Client: How does a small helical protein cover a largely greasy surface while accommodating the charges scattered around it? My target is an ArsR family transcriptional regulator from Actinomycetota.

Target sequence: MPHVPALKAEFFKAIGHPVRIRALELLSEGEHSVSDLLAAMDVSQAHLSQQLAILRRAGLVVARREGANVFYALTDARMADLLAVAREMLVDMATATRDELLRA

Starting minibinder, 92 residues: SPGLTLRELADALREFVVRNPDPDPEASREFVRENMGVDSEEFGRRFYELVRDFLRRFAEFAGTGDEDRLGRIVIEFLLDFLELRAEARAAQ

Computed backbone of the complex, before any changes:
């Protein structure tokens, strides 16, 4: 069965770029077209397409074509839960830091 | 534990980390027993070290404004935790 350290390294390699992390965060909210992702991100279409290809090869996202449009979604709904928890955790910890500064 | 979804387990971890900014080994061992189904000094110690190392890394970058770095640190921690849990379940 898979060697967990190797799977972790492959996953980090895939999400080790800010554009890829942001795309995964948006896709945790549901399926998005490339146009939707571009509207929410400050990157060129060519750059986004390259990063989405990296995520797809790593098995983290799936693509479907509908006419001239391409839609992306997370491969596994459990990844959406993991990413949602990560975001909530970051917000909670950042909020605690800000509250400490405001008391000073 | 057999009854927890991935989301529920991850939420329990989040609450533990937020409520224990200065973790201790006893609370960490209790977490492992209650949420991973293993009463083990080894896995308790490994979980304690994982949380301690995560909190140190988070604190190192919290004042820098590098939100992308902080996000990656959090994701790495969650993946490390899931790896630890998988090992704990396999040891049973």
């Amino acid at each position: 069965m898979p060697h967990v350290p190797a799977l972790k390294a492959e996953f980090f390699k895939a999400i080790g770029h800010p554009v890829r992390i942001r795309a995964l965060e948006l896709l945790s909210e549901g399926e998005h077209s490339v146009s939707d992702l571009l509207a929410a991100m400050d990157v060129s279409q060519a750059h986004l397409s390259q990063q989405l290809a990296i995520l797809r090869r790593a098995g983290l996202v799936v693509a479907r074509r509908e006419g001239a449009n391409v839609f992306y979604a997370l491969t596994d709904a459990r990844m959406a839960d993991l990413l949602a928890v990560a975001r909530e955790m970051l917000v909670d910890m950042a909020t605690a830091t800000r509250d400490e500064l405001l008391r000073a | 534990s057999p009854g927890l979804t991935l989301r529920e387990l991850a939420d329990a971890l989040r609450e533990f980390v937020v409520r224990n900014p200065d973790p201790d080994p006893e609370a960490s061992r209790e977490f492992v027993r209650e949420n991973m189904g293993v009463d083990s000094e080894e896995f308790g110690r490994r979980f304690y070290e994982l949380v301690r190392d995560f909190l140190r890394r988070f604190a190192e970058f919290a004042g820098t404004g590098d939100e992308d770095r902080l996000g990656r640190i959090v994701i790495e921690f969650l993946l490390d935790f899931l790896e630890l849990r998988a090992e704990a379940r396999a040891a049973q």

Consultant: It has to match shape and polarity position by position. Every structure and outcome here is computed, and none is measured at the bench. Each mutant is built on, and compared with, the best design so far, and its mutations are dropped unless I say they carry forward. All mutations are in the binder.

Client: Take I to V at position 75 and L to H at position 82, both in helix 4. I75 rests on target I15, while binder L82 grazes the target's own L82.

Consultant: The pair is predicted to weaken binding greatly, and no reliable bound arrangement emerges. Trimming one hydrophobic side chain and making another polar may loosen the fit, but their effects cannot be separated.

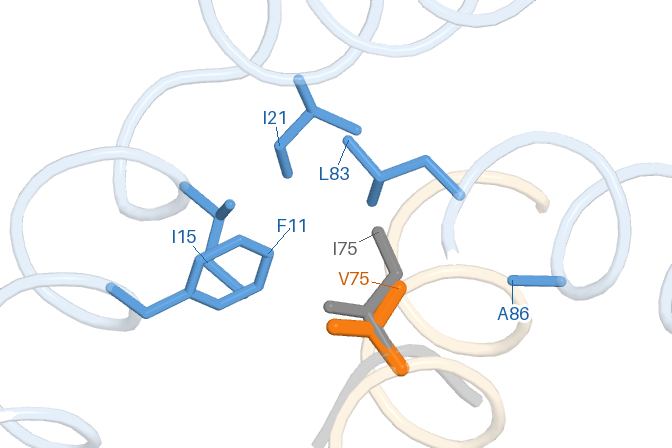
I to V at position 75, with the old side chain gray, the new one orange, and target F11, I15, I21, L83 and A86 blue. The close-ups each come from a single predicted structure, whose polar contacts are dashed; some don't hold up in repeat predictions, and the text doesn't count them.

Client: What about R to V at position 14 and F to W at position 58? In helix 1, R14 lies against target V85, E88 and M89, with salt bridges to E88 and D92. In helix 3, F58 touches target L90 and M93.

Consultant: Predicted binding is improved, and both mutations carry forward. V14 meets target M89 and D92. W58 keeps the old ring's partners, adds target A94 and hydrogen-bonds to T97. A larger ring with a hydrogen-bond donor plausibly suits this partly polar spot, though either mutation could supply the gain.

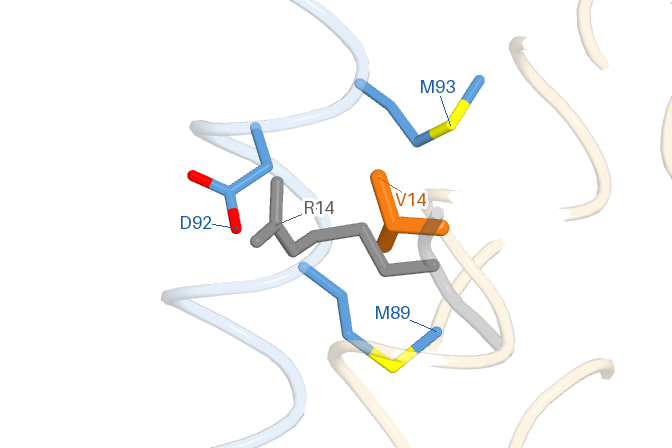
R to V at position 14 near target M89, D92 and M93, with the old binder overlaid on the new pose.

Client: And F to G at position 61 with D to L at position 68? F61, in helix 3, has no consistent target contact; D68, in helix 4, touches target P18.

Consultant: The predicted effect is strongly negative, with no dependable placement of the binder. Glycine removes a bulky ring and favors helices poorly, so the binder's own fold may suffer, although the pairing leaves that unproven.

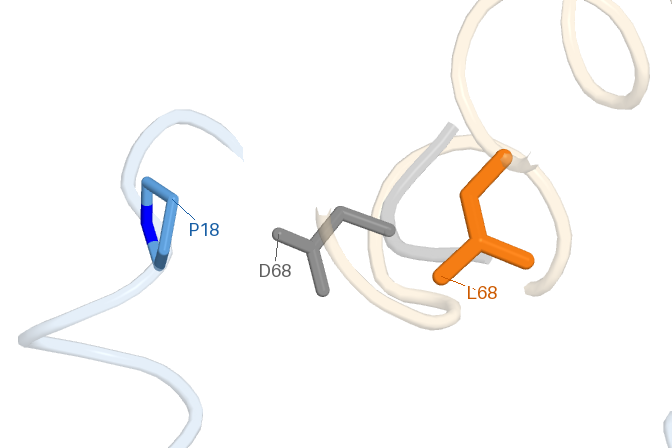
D to L at position 68 beside target P18, overlaid on the earlier pose.

Client: Consider F to M at position 54 and L to K at position 79. F54, in helix 3, meets target M93; L79, in helix 4, meets target K8, F11 and L82.

Consultant: This mutant is predicted to be severely damaging, and its docking is uncertain. Lysine would put a positive charge among hydrophobic groups and near target K8, a likely penalty. Losing the ring at position 54 may also matter.

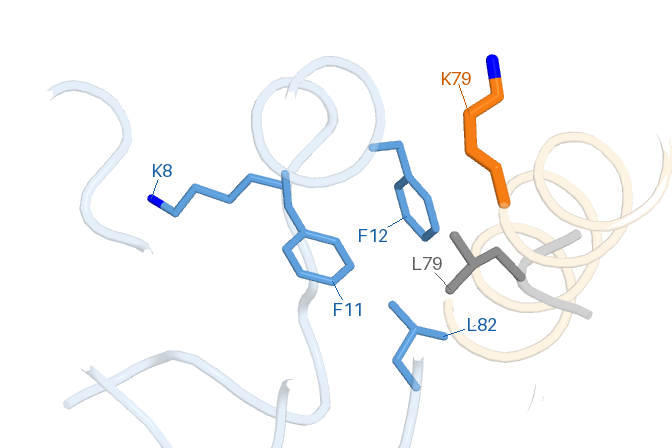
L to K at position 79, with target K8, F11, F12 and L82.

Client: How do L to Y at position 70 and L to V at position 82 fare? Both are in helix 4, where L70 brushes target L90 and binder L82 now touches target V4.

Consultant: Predicted binding is sharply reduced. Y70 settles against target L90 and some contacts appear elsewhere, while V82 loses steady contact. These changes do not readily explain so large a drop.

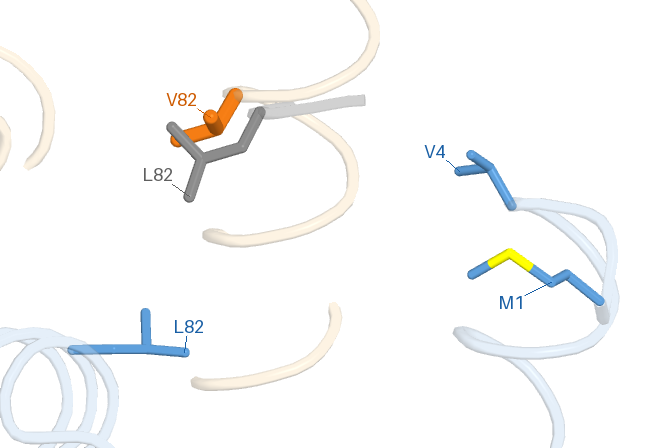
L to V at position 82, with target M1, V4 and L82.

Client: Staying in helix 4, what of F to V at position 77 and D to Y at position 80? F77 leans on target M89, and D80 forms a salt bridge with target K8.

Consultant: They are predicted to weaken binding substantially, leaving no trustworthy model of the complex. Giving up both aromatic packing and a charge pair is a plausible cause.

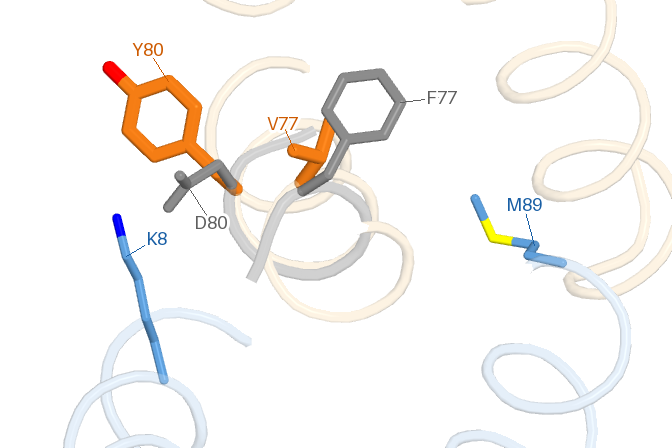
F to V at position 77 and D to Y at position 80 near target M89 and K8, overlaid on the earlier pose.

Client: Suppose we have V to F at position 74 and L to V at position 82. V74, in helix 4, sits against target A86, M89 and L90; binder L82 touches target V4.

Consultant: The predicted effect is heavily negative, and the binder finds no convincing position. Phenylalanine may crowd the space valine fills, but V82 also appears in an earlier unfavorable mutant.

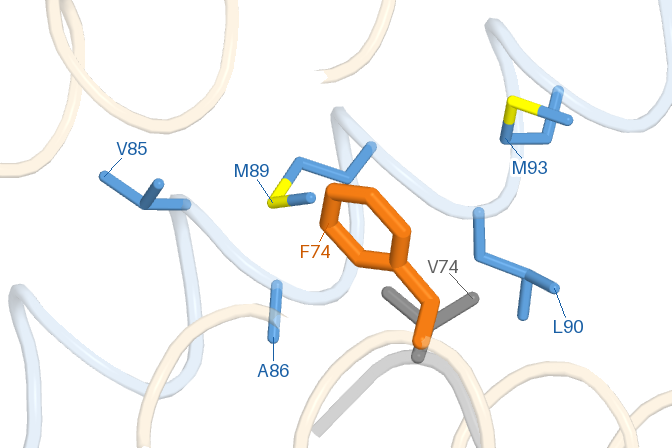
V to F at position 74 among target V85, A86, M89, L90 and M93, overlaid on the earlier pose.

Client: What happens with R to E at position 72 and L to A at position 82? These helix 4 residues touch target I15 and V4, respectively.

Consultant: Predicted binding is greatly reduced. E72 and A82 only skim those partners. Both side chains are shorter, so lost hydrophobic coverage is a reasonable inference.

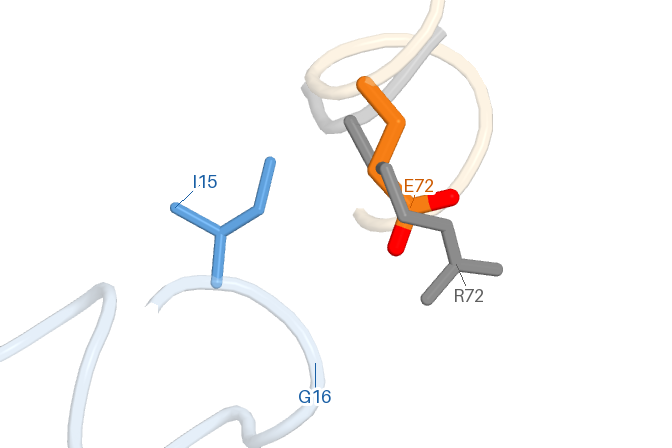
R to E at position 72, with target I15 and G16.

Client: And D to P at position 68 with V to R at position 74? D68 touches target P18, and V74 meets target A86, M89 and L90.

Consultant: The combination is predicted to be very damaging, with no credible bound structure. Arginine would push a long, charged group into a hydrophobic patch, and proline might distort helix 4.

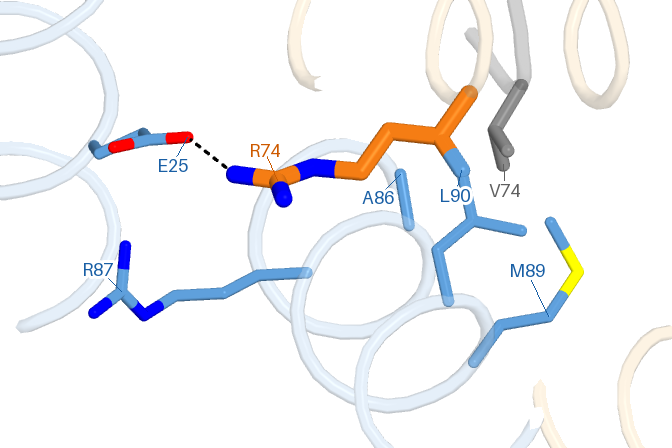
V to R at position 74, with target E25, A86, R87, M89 and L90.

Client: How about A to I at position 62 and E to Y at position 83? A62, in a loop, grazes target T97. E83, in helix 4, touches target V4 and pairs with the charge on K8.

Consultant: These are predicted to be tolerated, with no clear gain, so neither is kept. I62 rests on target T97, while Y83 lies against target V4 and K8 and hydrogen-bonds to their backbone. The new contacts may simply offset the lost salt bridge.

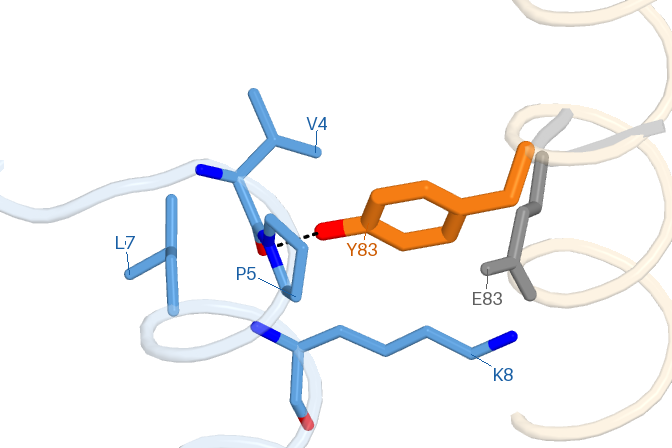
E to Y at position 83, with target V4, P5, L7 and K8.

Client: Take D to L at position 68 and G to W at position 71, both in helix 4. D68 touches target P18, and G71 scarcely reaches target L90.

Consultant: This pair is predicted to strengthen binding, and both carry forward. L68 covers target H17, P18 and I21, while W71 spans target I21, E25, A86, R87 and L90. Tryptophan appears to fill vacant space between target helices, though its contribution is not isolated. Leucine's acceptance here also points toward G61 as the trouble in the earlier mutant containing L68.

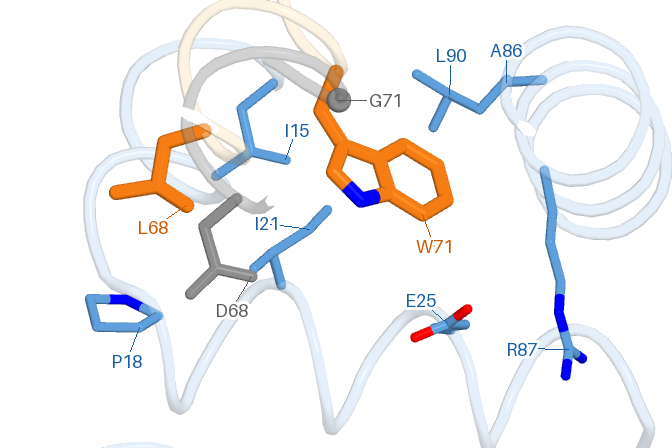
G to W at position 71 and D to L at position 68, with target I15, P18, I21, E25, A86, R87 and L90.

Client: What of W to H at position 71 and V to E at position 74? W71 has the contacts just described, and V74 still meets target A86, M89 and L90.

Consultant: The predicted effect is steeply negative, and the binding geometry is unresolved. Histidine offers less surface than tryptophan, and burying glutamate against nonpolar residues is probably costly.

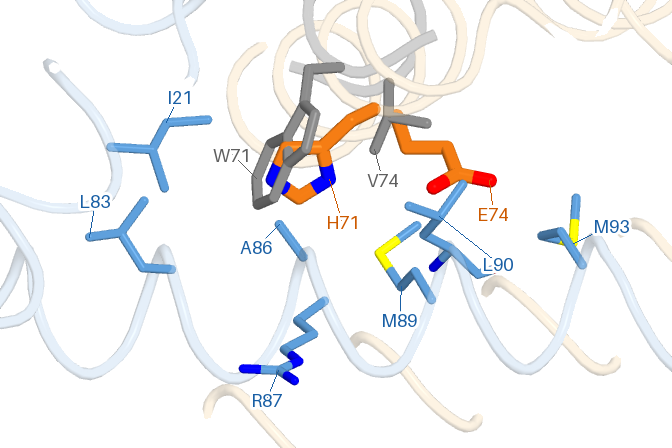
W to H at position 71 and V to E at position 74, with target residues including I21, A86, R87, M89 and L90.

Client: Consider L to N at position 55 and F to R at position 77. L55, in helix 3, lightly touches target M93; F77 leans on target M89.

Consultant: Predicted binding is drastically reduced, without a reliable pose to inspect. Both mutations replace hydrophobic groups with polar ones, which could disturb the binder's core as well as the interface.

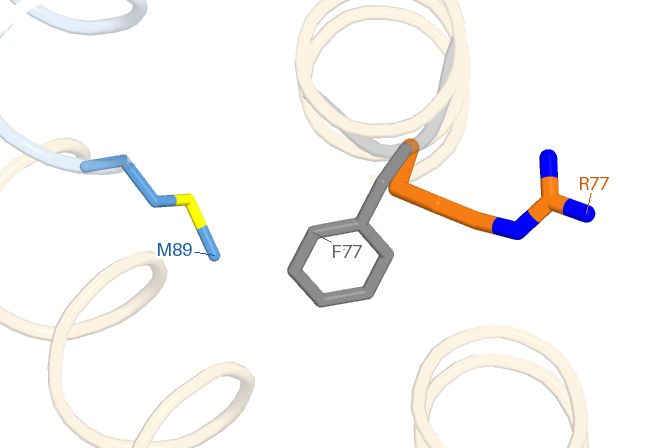
F to R at position 77 beside target M89, overlaid on the earlier pose.

Client: And P to V at position 21 with I to V at position 75? P21, in a loop, has no lasting target contact. I75 now meets target F11, F12 and A86.

Consultant: This mutant is predicted to be highly damaging, and its placement is unclear. Both mutants containing V75 fare badly, suggesting that isoleucine's extra carbon matters, but each has a companion mutation. Here, losing proline could alter the loop.

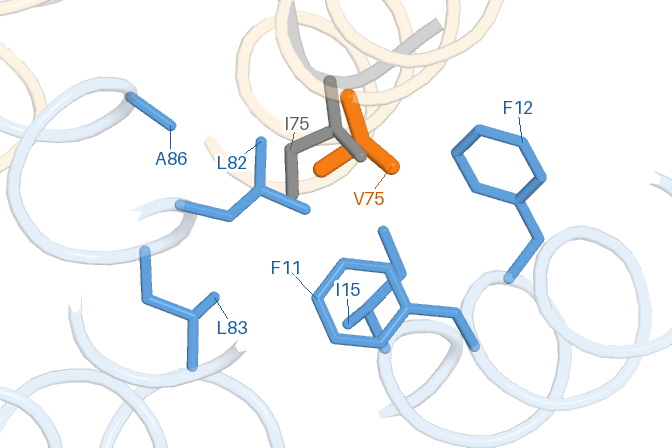
I to V at position 75 near target F11, F12, I15, L82, L83 and A86, overlaid on the earlier pose.

Client: What follows from V to W at position 14 and W to Y at position 58? V14 touches target M89 and D92; W58 touches target L90 and M93 and hydrogen-bonds to T97.

Consultant: They are predicted to weaken binding. W14 adds target M93 and a hydrogen bond to D92, but Y58 retains only M93. Losing L90 and the T97 bond may outweigh those additions, and binder V17 also loses target M93.

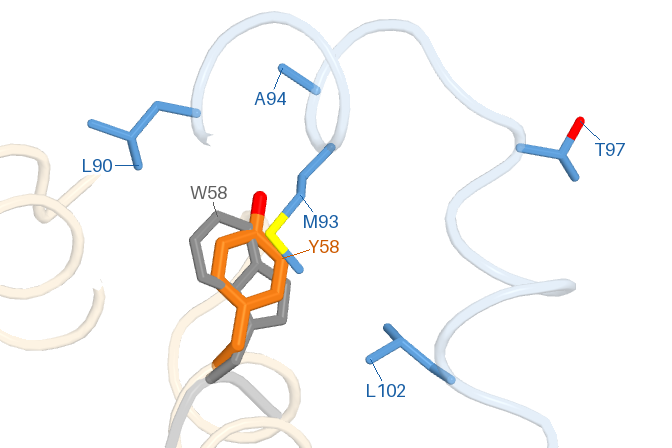
W to Y at position 58, with target L90, M93, A94, T97 and L102.

Client: How about D to A at position 11 and E to L at position 76? D11, in helix 1, lies near the similarly charged target E88. E76, in helix 4, touches target F12.

Consultant: Predicted binding is essentially unchanged, so the best design so far stands. A11 makes no steady contact, and L76 merely brushes target K8. Relief of charge repulsion may balance the lost F12 contact, or neither may matter much.

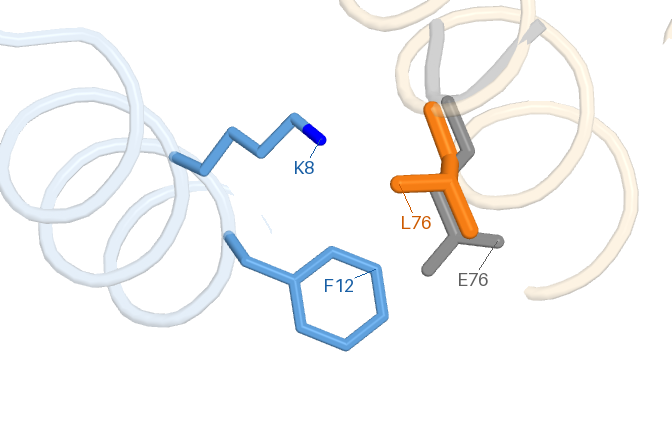
E to L at position 76, with target K8 and F12.

Client: Take M to F at position 36 and R to M at position 72. M36, in helix 2, has no regular target contact, while R72 now touches target F12.

Consultant: The pair is predicted to be advantageous, and both carry forward. M72 lies across target F12, I15 and G16. A flexible, uncharged chain plausibly suits this patch better than arginine or the earlier glutamate. F36 still makes no steady target contact, although it might help through the fold.

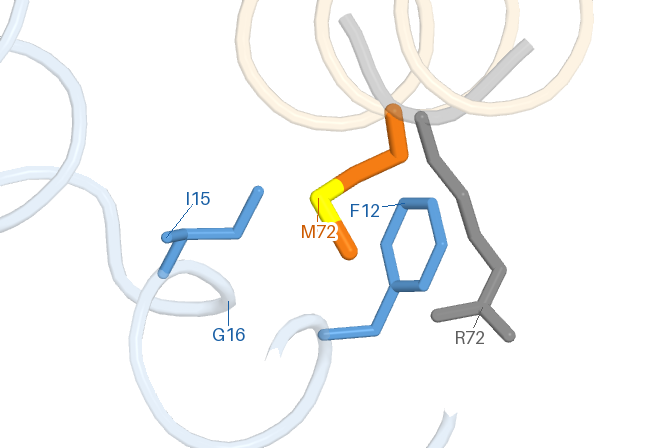
R to M at position 72, with target F12, I15 and G16.

Client: And V to M at position 74 with L to S at position 78, both in helix 4? V74 meets target A86, M89 and L90; L78 covers target L82, V85, A86 and M89.

Consultant: The predicted effect is strongly negative. M74 keeps valine's partners and adds target M93, but S78 hardly reaches target L82, A86 and M89. Small, polar serine probably leaves a gap, and extra bulk at position 74 may contribute.

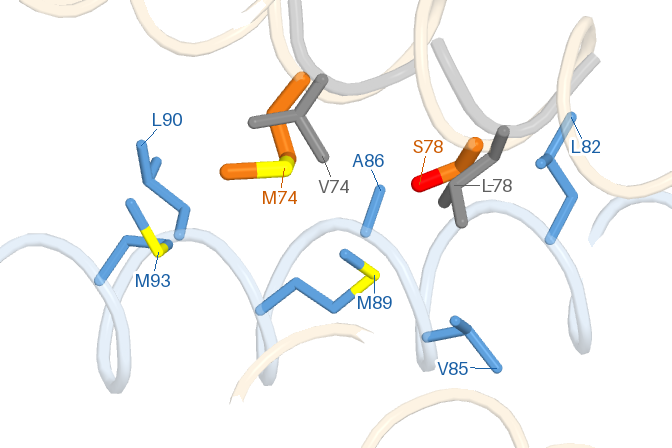
V to M at position 74 and L to S at position 78, with target L82, V85, A86, M89, L90 and M93.

Client: Which design comes out best overall?

Consultant: The one carrying V14, F36, W58, L68, W71 and M72. Its predicted binding is greatly improved over the start, and its interface is modelled with confidence.

Its sequence: SPGLTLRELADALVEFVVRNPDPDPEASREFVRENFGVDSEEFGRRFYELVRDFLRRWAEFAGTGDELRLWMIVIEFLLDFLELRAEARAAQ

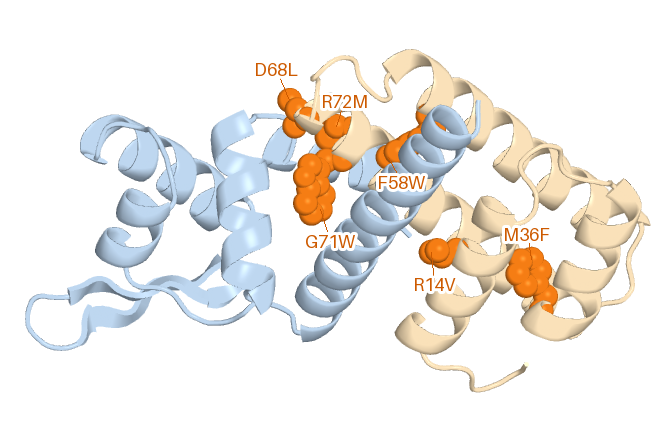
The whole final complex, with the target pale blue, the binder pale orange, and side chains that differ from the start as orange spheres.

Client: So what does this target want from a binder?

Consultant: The predictions favor a broad hydrophobic face on helix 4. That means leucine at position 68 by target P18, tryptophan at 71 reaching from target I21 to L90, and methionine at 72 over target F12 and I15. Compact V74 and larger F77 and L78 cover the area around target M89, I75 and L79 cover target F11 and F12, and D80 pairs with target K8. From the other helices, they favor valine at 14 and tryptophan at 58, which combines packing with a hydrogen bond to target T97.

Binder positions 11, 62, 76 and 83 appear more permissive. The predictions argue against charge at 74, 77 or 79, extra bulk at 74, and smaller side chains at 75, 78 or 82. Because the mutations all come in pairs, each single-position preference remains an inference.